The target is a bacterial 1,4-dihydroxy-2-naphthoyl-CoA hydrolase.

Target sequence: MKAIFSTELEMIVPFHDVDSMGITWHGNYLRYFEVARCKLLDELGYNYRQMMNSGYAWPIVDTQLKYVKSSTFDQKLIVHAAIVEWENRLRINYQIKDADTQQRITKGYTIQAAVEINTEELCFVTPDIFRARILPLLDESSLTDELIQERERLSSLKVSAS

Starting binder: SARDEIRRRFRRLIRRLRRLAAGADPKARARLNTLIRLSKDYETYLFMSNMPFSKRLEKLDGRERRVDAAVRQILADAAAERRRAQ

Structure prediction before any mutation:
Amino acid sequence: MKAIFSTELEMIVPFHDVDSMGITWHGNYLRYFEVARCKLLDELGYNYRQMMNSGYAWPIVDTQLKYVKSSTFDQKLIVHAAIVEWENRLRINYQIKDADTQQRITKGYTIQAAVEINTEELCFVTPDIFRARILPLLDESSLTDELIQERERLSSLKVSAS
Amino acid sequence: SARDEIRRRFRRLIRRLRRLAAGADPKARARLNTLIRLSKDYETYLFMSNMPFSKRLEKLDGRERRVDAAVRQILADAAAERRRAQ
């Protein structure tokens, strides 16, 4: 899958994230994904506050991790997050590497779907407010005539500042 | 139980969509595969929710109708496309 928008986050594994064996507890990688996801969505212009203000909740409906190599206290990590699916649901792929060696530590994904808050109904397609931020980011090779027209139609749609 | 019924109905729905997708041309198949993924997402959403099971069943009824309508449209679009190609 080709990424349409991505970010990186530098972090250092804190003491509180390691278990008694001195390695990062496996569940903390989801927390690292979350921080990178929040940064990604901030940079996209559709963060979690803006999501709620637009009338949509975005629950995670699927996630997976693959543990490739352990990490330890005080290790510097790069957390990469990239949007790879947007039309019906939001898929973000993650990769965590050692910042110094570039060795892969963990990879995974999250999938979120939009729920209209007033009806509590899960949407078949992602909302216009989200698409307004996505469509300008697409490569020309990905654009159909229909998508170009949608991008033009949505170009005036504003998302409130955070 | 209501939980078992919801699970059975999703299993039947997904099975039906898979059969339709297997017999569809590539464009219709892609759209049907999207409905399969969205139906699995909906099942997860209903089981994650705090709604009473009676409300979950009501939402499932509505979702099944919307999926059925989407299937009819996909098949109609495919049939229309075949007629234009003749």

Every structure and outcome here comes from computer prediction, with nothing measured in a lab.

## Variant 1: positions 44 and 66

Does Thr44→Leu/Arg66→Phe in the binder leave binding unchanged?

Prediction: No, binding drops sharply. In the starting design, our template, Thr44 rests against the target's Val61, while Arg66 forms a salt bridge with target Glu121 and leans on target Phe124. Phenylalanine cannot make that bridge, and leucine may crowd Val61. The variant has no reliable pose, so both explanations are inferences.

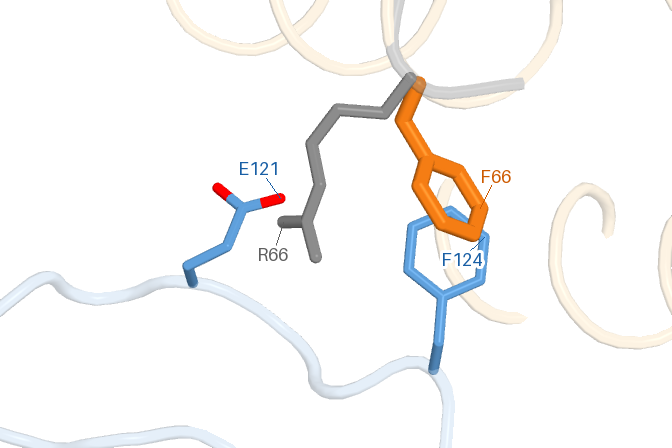
Arg66→Phe near target Glu121 and Phe124, overlaid on the template's pose, with the old side chain gray, the new one orange and target residues blue. In every panel, a dashed line is a polar contact in that particular model; the text goes by what most predictions agree on, which may be fewer bonds.

## Variant 2: positions 41 and 44

Is binding stronger or weaker with Asp41→Asn/Thr44→Ile?

Prediction: Much weaker. Both template residues, on the binder's second helix, touch target Val61, and Asp41 also pairs with target Arg89. Asparagine keeps the size but drops the negative charge, while isoleucine adds bulk. No dependable complex emerges, and either could be responsible.

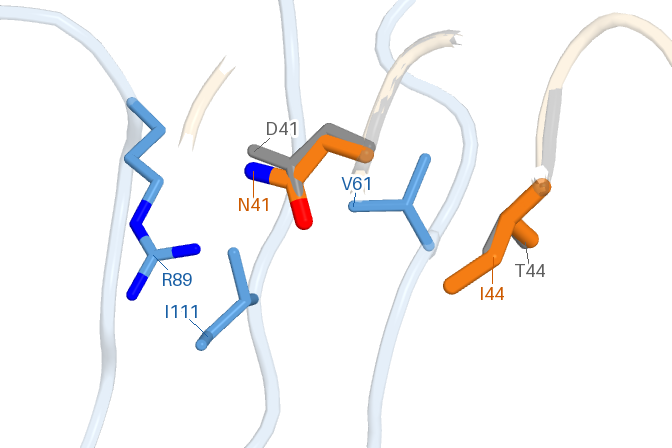
Asp41→Asn/Thr44→Ile overlaid on the template's pose, near target Val61, Arg89 and Ile111.

## Variant 3: positions 35, 37 and 55

Is Leu35→Gln/Arg37→Pro/Lys55→Phe worth synthesizing for tighter binding?

Prediction: No, it probably binds far worse. The binder's Leu35 covers target Phe124, and its Lys55 bridges to target Glu120; the new side chains suit neither job. Removing Arg37 could ease repulsion from target Arg89, but proline tends to disrupt a helix. The binder's placement becomes uncertain.

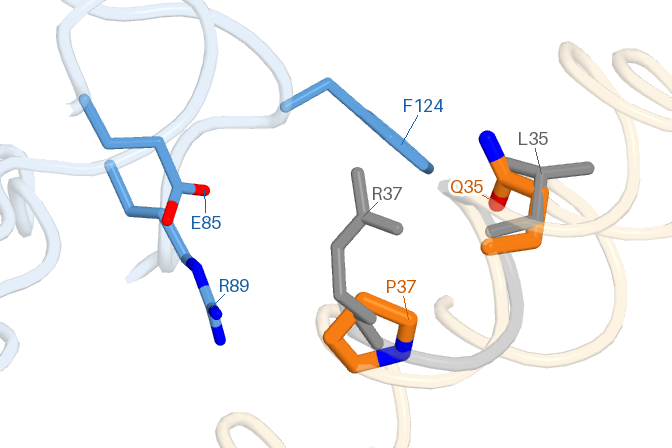
Arg37→Pro and Leu35→Gln overlaid on the template's pose, near target Glu85, Arg89 and Phe124.

## Variant 4: positions 48 and 59

Would Met48→Val/Lys59→Arg help or hurt the interaction?

Prediction: Hurt. Met48 only grazes target Ile60, and valine makes no lasting contact. On the third helix, Arg59 keeps the lysine's hydrogen bond to the target's Thr119 backbone but loses its packing on Glu120 and salt bridge with Glu121. The binder's Tyr42 and Tyr45 also give up contacts with that target loop, which may outweigh new packing on target Asn88 and Pro59.

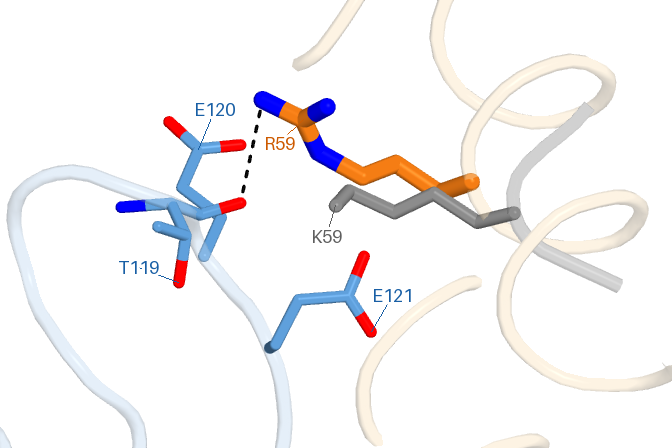
Lys59→Arg beside target Thr119, Glu120 and Glu121.

## Variant 5: positions 44 and 67

Is Thr44→Leu/Val67→Trp favourable or unfavourable for binding?

Prediction: Strongly unfavourable. Thr44 and Val67 are compact side chains lying against the target's Val61 and Phe124, respectively. Larger ones may not fit, and the variant finds no convincing pose. Leu44 has now appeared in two steep declines, though never alone.

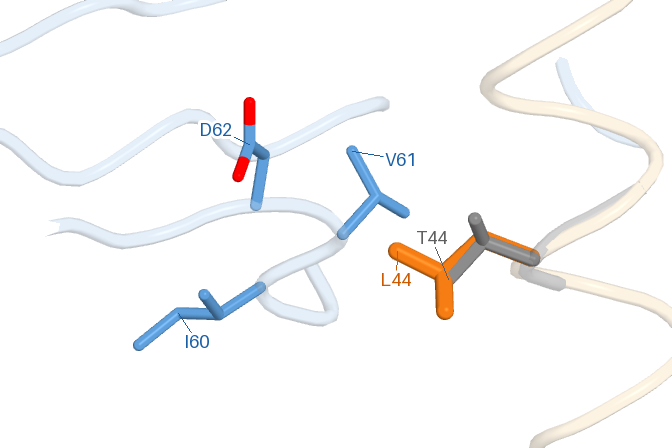
Thr44→Leu overlaid on the template's pose, near target Ile60, Val61 and Asp62.

## Variant 6: position 41

Does Asp41→Asn on its own leave binding unchanged?

Prediction: No, binding falls steeply. Asp41 sits on target Val61 and pairs with target Arg89, and with asparagine the complex is no longer reliably modelled. The shapes are so similar that the lost charge is the likely cause. This replacement alone could account for variant 2.

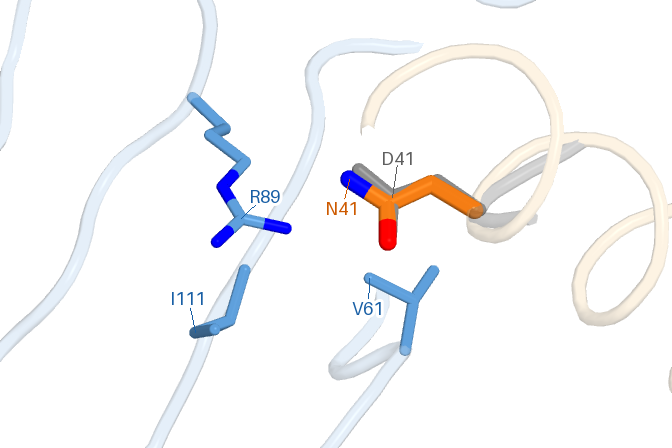
Asp41→Asn overlaid on the template's pose, near target Val61, Arg89 and Ile111.

## Variant 7: positions 36 and 66

Which word fits binding with Ile36→Val/Arg66→Gln, stronger or weaker?

Prediction: Stronger, and this becomes the template. Position 36 has no steady contact either way. Gln66 stays on target Phe124 but gives up the bridge to target Glu121. The binder's Ala70 now reaches Phe124, and its Leu38 meets target Arg89, whose nearby positive charge is now binder Arg63 instead of Arg37. Asp41 even loses its salt bridge and packing, so these contacts do not readily explain the gain.

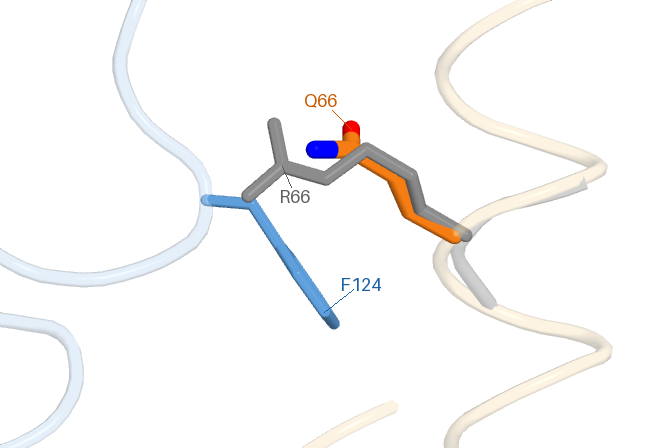
Arg66→Gln beside target Phe124, with the old binder overlaid on the new pose.

## Variant 8: positions 37 and 59

Is Arg37→Lys/Lys59→Arg worth making if the goal is tighter binding?

Prediction: No, it probably binds worse. Arg37 only brushes target Glu85, whereas Lys37 presses against the like-charged target Arg89. Arg59 preserves the links to target Thr119 and Glu121 and adds packing on the latter. The binder's Asp41 regains its contacts, but its Val67 leaves target Phe124. Repulsion and lost packing may contribute, though the picture is mixed.

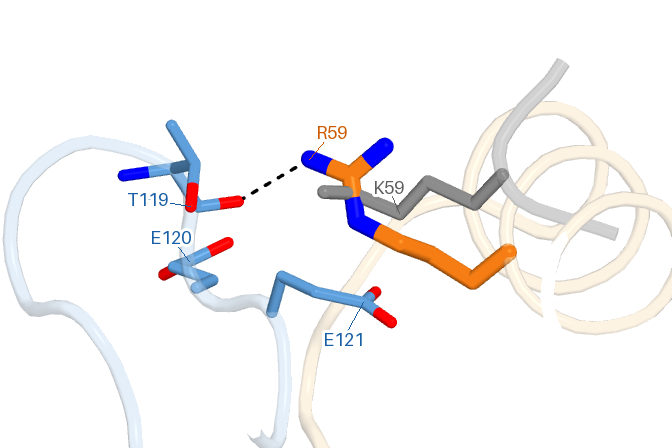
Lys59→Arg with target Thr119, Glu120 and Glu121.

## Variant 9: positions 38, 41 and 55

Does Leu38→Val/Asp41→Ser/Lys55→Asn help or hurt?

Prediction: It hurts badly. Val38 keeps the leucine's contacts with target Asn88 and Arg89 and adds Phe124. Ser41 hydrogen-bonds to Arg89, which Asp41 hardly touches in this template, and position 55 has no steady partner before or after. The contacts leave the drop unexplained, although position 41 has again lost its charge.

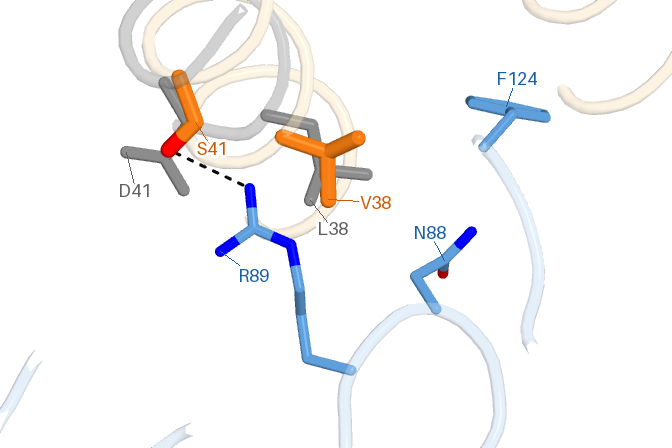
Leu38→Val and Asp41→Ser near target Asn88, Arg89 and Phe124.

## Variant 10: positions 45, 59 and 70

Is Tyr45→Leu/Lys59→His/Ala70→Val favourable for binding?

Prediction: No, it is highly unfavourable. Tyr45 lies across the target's Val115, Glu120 and Leu122 and hydrogen-bonds to the Glu120 backbone; leucine has neither ring nor hydroxyl. Histidine, shorter and mostly neutral, is unlikely to replace Lys59 at target Thr119 and Glu121. Val70 adds bulk beside target Phe124. Without a trustworthy pose, these effects cannot be separated.

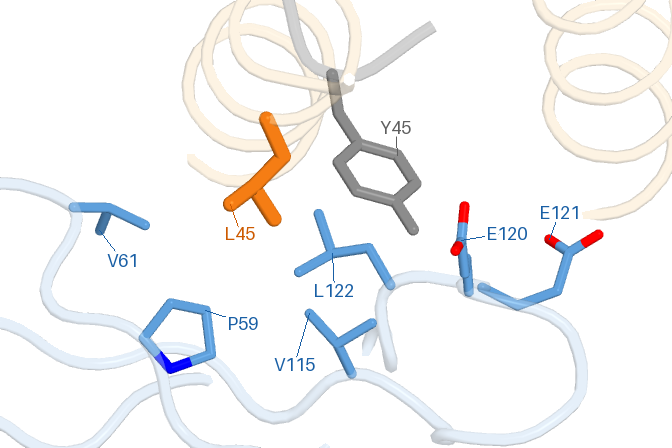
Tyr45→Leu among target Pro59, Val61, Val115, Glu120, Glu121 and Leu122.

## Variant 11: positions 38 and 59

Does binding stay the same with Leu38→Tyr/Lys59→Tyr?

Prediction: No, it goes down a long way. Leu38 fits against target Asn88 and Arg89, where a ring may be too large. Tyr59 lacks the charge that lets Lys59 pair with target Glu121. The model cannot place this variant with confidence.

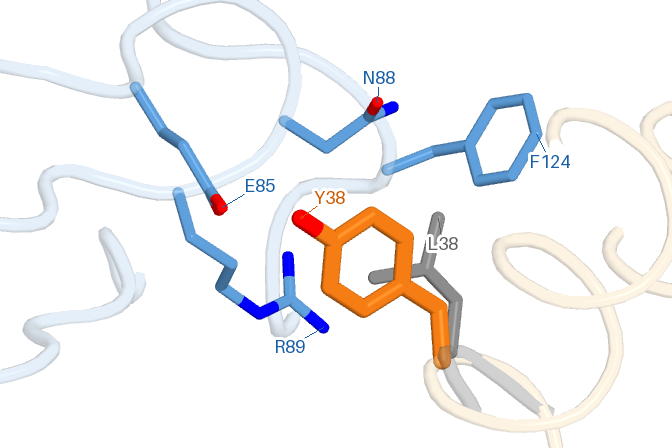
Leu38→Tyr overlaid on the template's pose, near target Glu85, Asn88, Arg89 and Phe124.

## Variant 12: position 63

Does Arg63→Phe make binding stronger or weaker?

Prediction: Stronger, so Phe63 joins the template. Arg63, on the third helix, bridges to target Glu121, hydrogen-bonds to the target's Leu122 backbone and touches its Phe124, but also sits near the positive target Arg89. Phe63 simply packs against Leu122 and Phe124.

With only one replacement, the credit is clear, and the likely reason is that a ring suits this hydrophobic patch better than a charge. The gain comes even though the binder's Tyr42 and Tyr45 lose hydrogen bonds and its Arg37 moves against target Arg89.

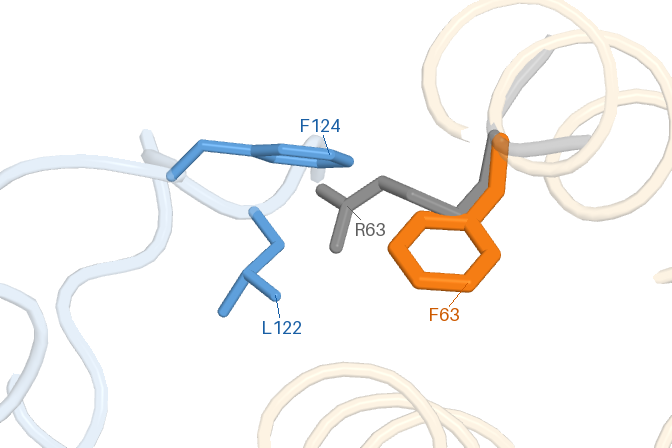
Arg63→Phe beside target Leu122 and Phe124, with the old binder overlaid on the new pose.

## Variant 13: positions 38 and 41

Would Leu38→Asn/Asp41→Glu be worth synthesizing for a tighter binder?

Prediction: No, expect far weaker binding. In this template Leu38 nestles among target Asn88, Leu122 and Phe124, a largely greasy setting for asparagine. Asp41 is back on target Val61 and Arg89, and glutamate keeps the charge but carries it farther out. Either mismatch could explain why no clear pose forms.

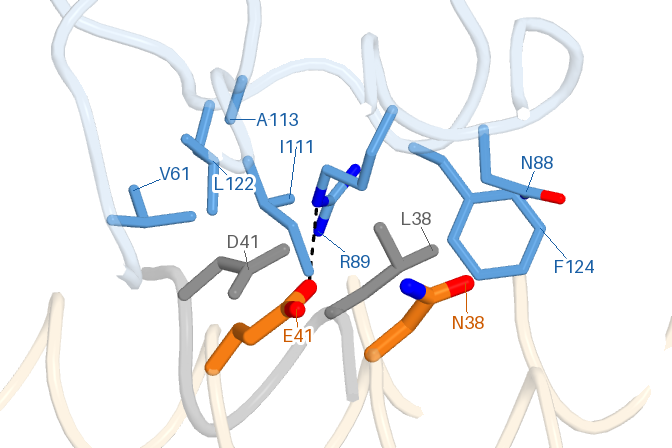
Asp41→Glu and Leu38→Asn near target Val61, Asn88, Arg89, Ile111, Ala113, Leu122 and Phe124.

## Variant 14: positions 34, 42 and 66

Would Thr34→Ser/Tyr42→Lys/Gln66→Tyr help or harm the interaction?

Prediction: Harm it greatly. Tyr42 packs on the target's Glu121 and Leu122 and hydrogen-bonds to its Glu120 backbone. Lysine complements the acids in charge but lacks the broad ring. Ser34 offers target Asn88 less surface than threonine, and Tyr66 may crowd target Phe124. The pose is too uncertain to single out a cause.

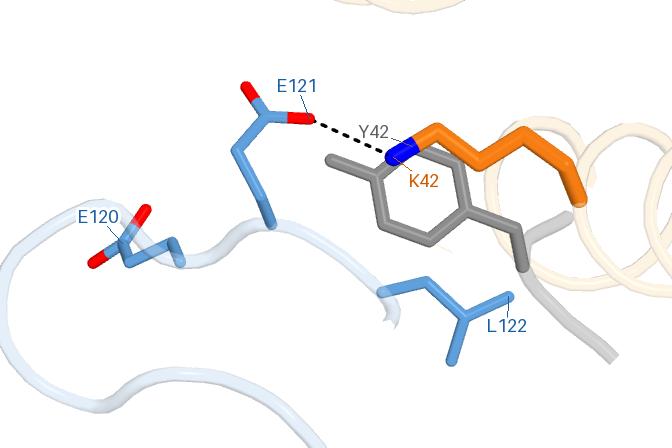
Tyr42→Lys near target Glu120, Glu121 and Leu122.

## Variant 15: positions 45 and 59

Is Tyr45→Ile/Lys59→Gly a favourable or an unfavourable change?

Prediction: Unfavourable. Ile45 keeps target Val115 and picks up Val61, but loses the tyrosine's packing on Pro59 and its hold on Glu120. Gly59 drops the hydrogen bond to target Thr119 and may loosen its own helix. The binder's Tyr42 also lets go of target Glu120 and Glu121, and a new hydrogen bond from binder Ser49 to Glu120 apparently cannot compensate.

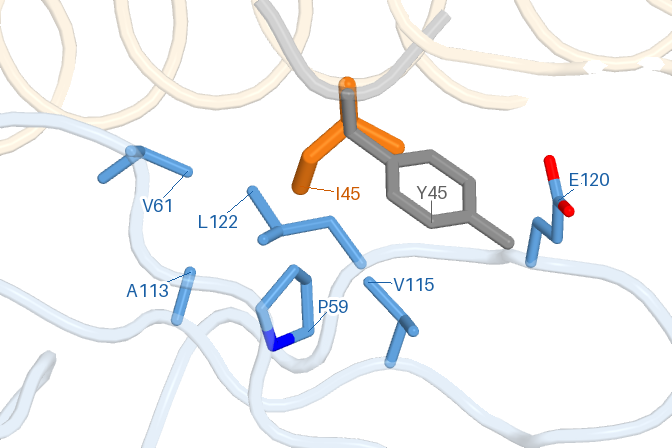
Tyr45→Ile among target Pro59, Val61, Ala113, Val115, Glu120 and Leu122.

## Variant 16: positions 37 and 49

Does Arg37→Glu/Ser49→Gly leave binding where it is?

Prediction: No, binding goes down. Glu37 turns a like-charge encounter with target Arg89 into a salt bridge, which looks attractive. Gly49, in a binder loop, loses the serine's faint touch on target Glu120. The binder's Met51 also leaves Glu120, while its Met48 gains target Pro59 and Val61. A floppier loop might be the cost, but the contacts do not settle it.

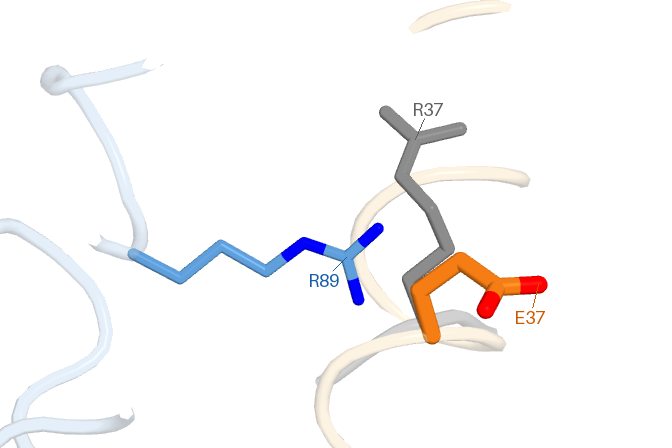
Arg37→Glu beside target Arg89.

## Variant 17: positions 44, 53 and 66

Is Thr44→Val/Phe53→Asn/Gln66→Arg a stronger or a weaker binder?

Prediction: Stronger, and all three replacements are kept. Val44 stays on target Val61, with threonine's shape but no hydroxyl. Position 53 has no steady contact either way. The restored Arg66 still touches target Phe124, and adds a salt bridge to Glu121 and a hydrogen bond to the Leu122 backbone, the polar jobs once done by binder Arg63. That may be why arginine fits now, though its effect is not isolated. Binder Lys55 also bridges to target Glu120 as Met51 leaves it.

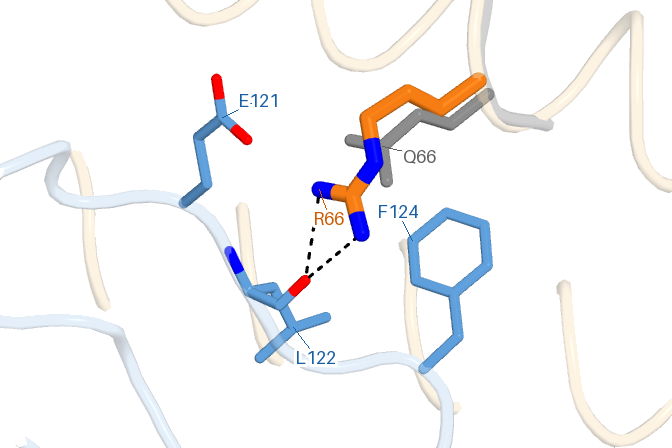
Gln66→Arg with target Glu121, Leu122 and Phe124.

## What the predictions favor

Variant 17 is the best design overall, with a confidently modelled interface and far better predicted binding than the start. It carries Ile36→Val/Thr44→Val/Phe53→Asn/Arg63→Phe, with position 66 back at arginine.

Final binder: SARDEIRRRFRRLIRRLRRLAAGADPKARARLNTLVRLSKDYEVYLFMSNMPNSKRLEKLDGFERRVDAAVRQILADAAAERRRAQ

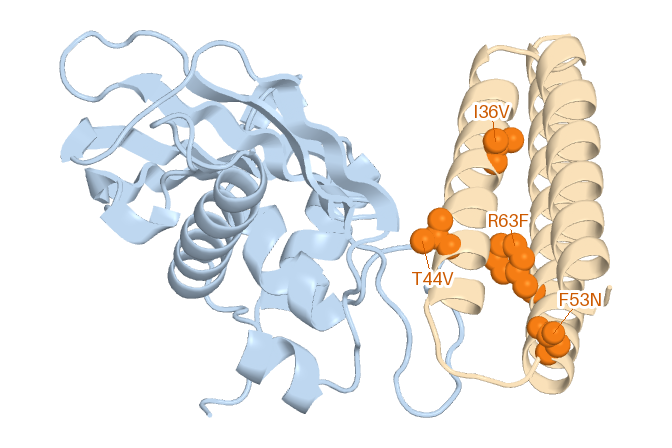
The final complex, with the target pale blue, the binder pale orange and side chains that differ from the start as orange spheres.

The predictions favor hydrophobic cover for the target's Leu122 and Phe124, supplied by binder Leu35, Leu38, Phe63 and Val67. Phe63 is the one gain traced to a single replacement. Against target Val61, they favor a compact valine or threonine at binder position 44, and beside target Arg89, aspartate at 41.

The target's acidic loop from Thr119 to Leu122 appears to want rings that can also hydrogen-bond, binder Tyr42 and Tyr45, backed by the positive Lys55, Lys59 and Arg66.

The best-supported thing to avoid is asparagine at binder position 41. Extra bulk at 38, 44 or 67, polar residues at 35 or 38, proline in the second helix, and replacing either interface tyrosine or Lys59 all accompany weaker predicted binding, though only in combination with other changes.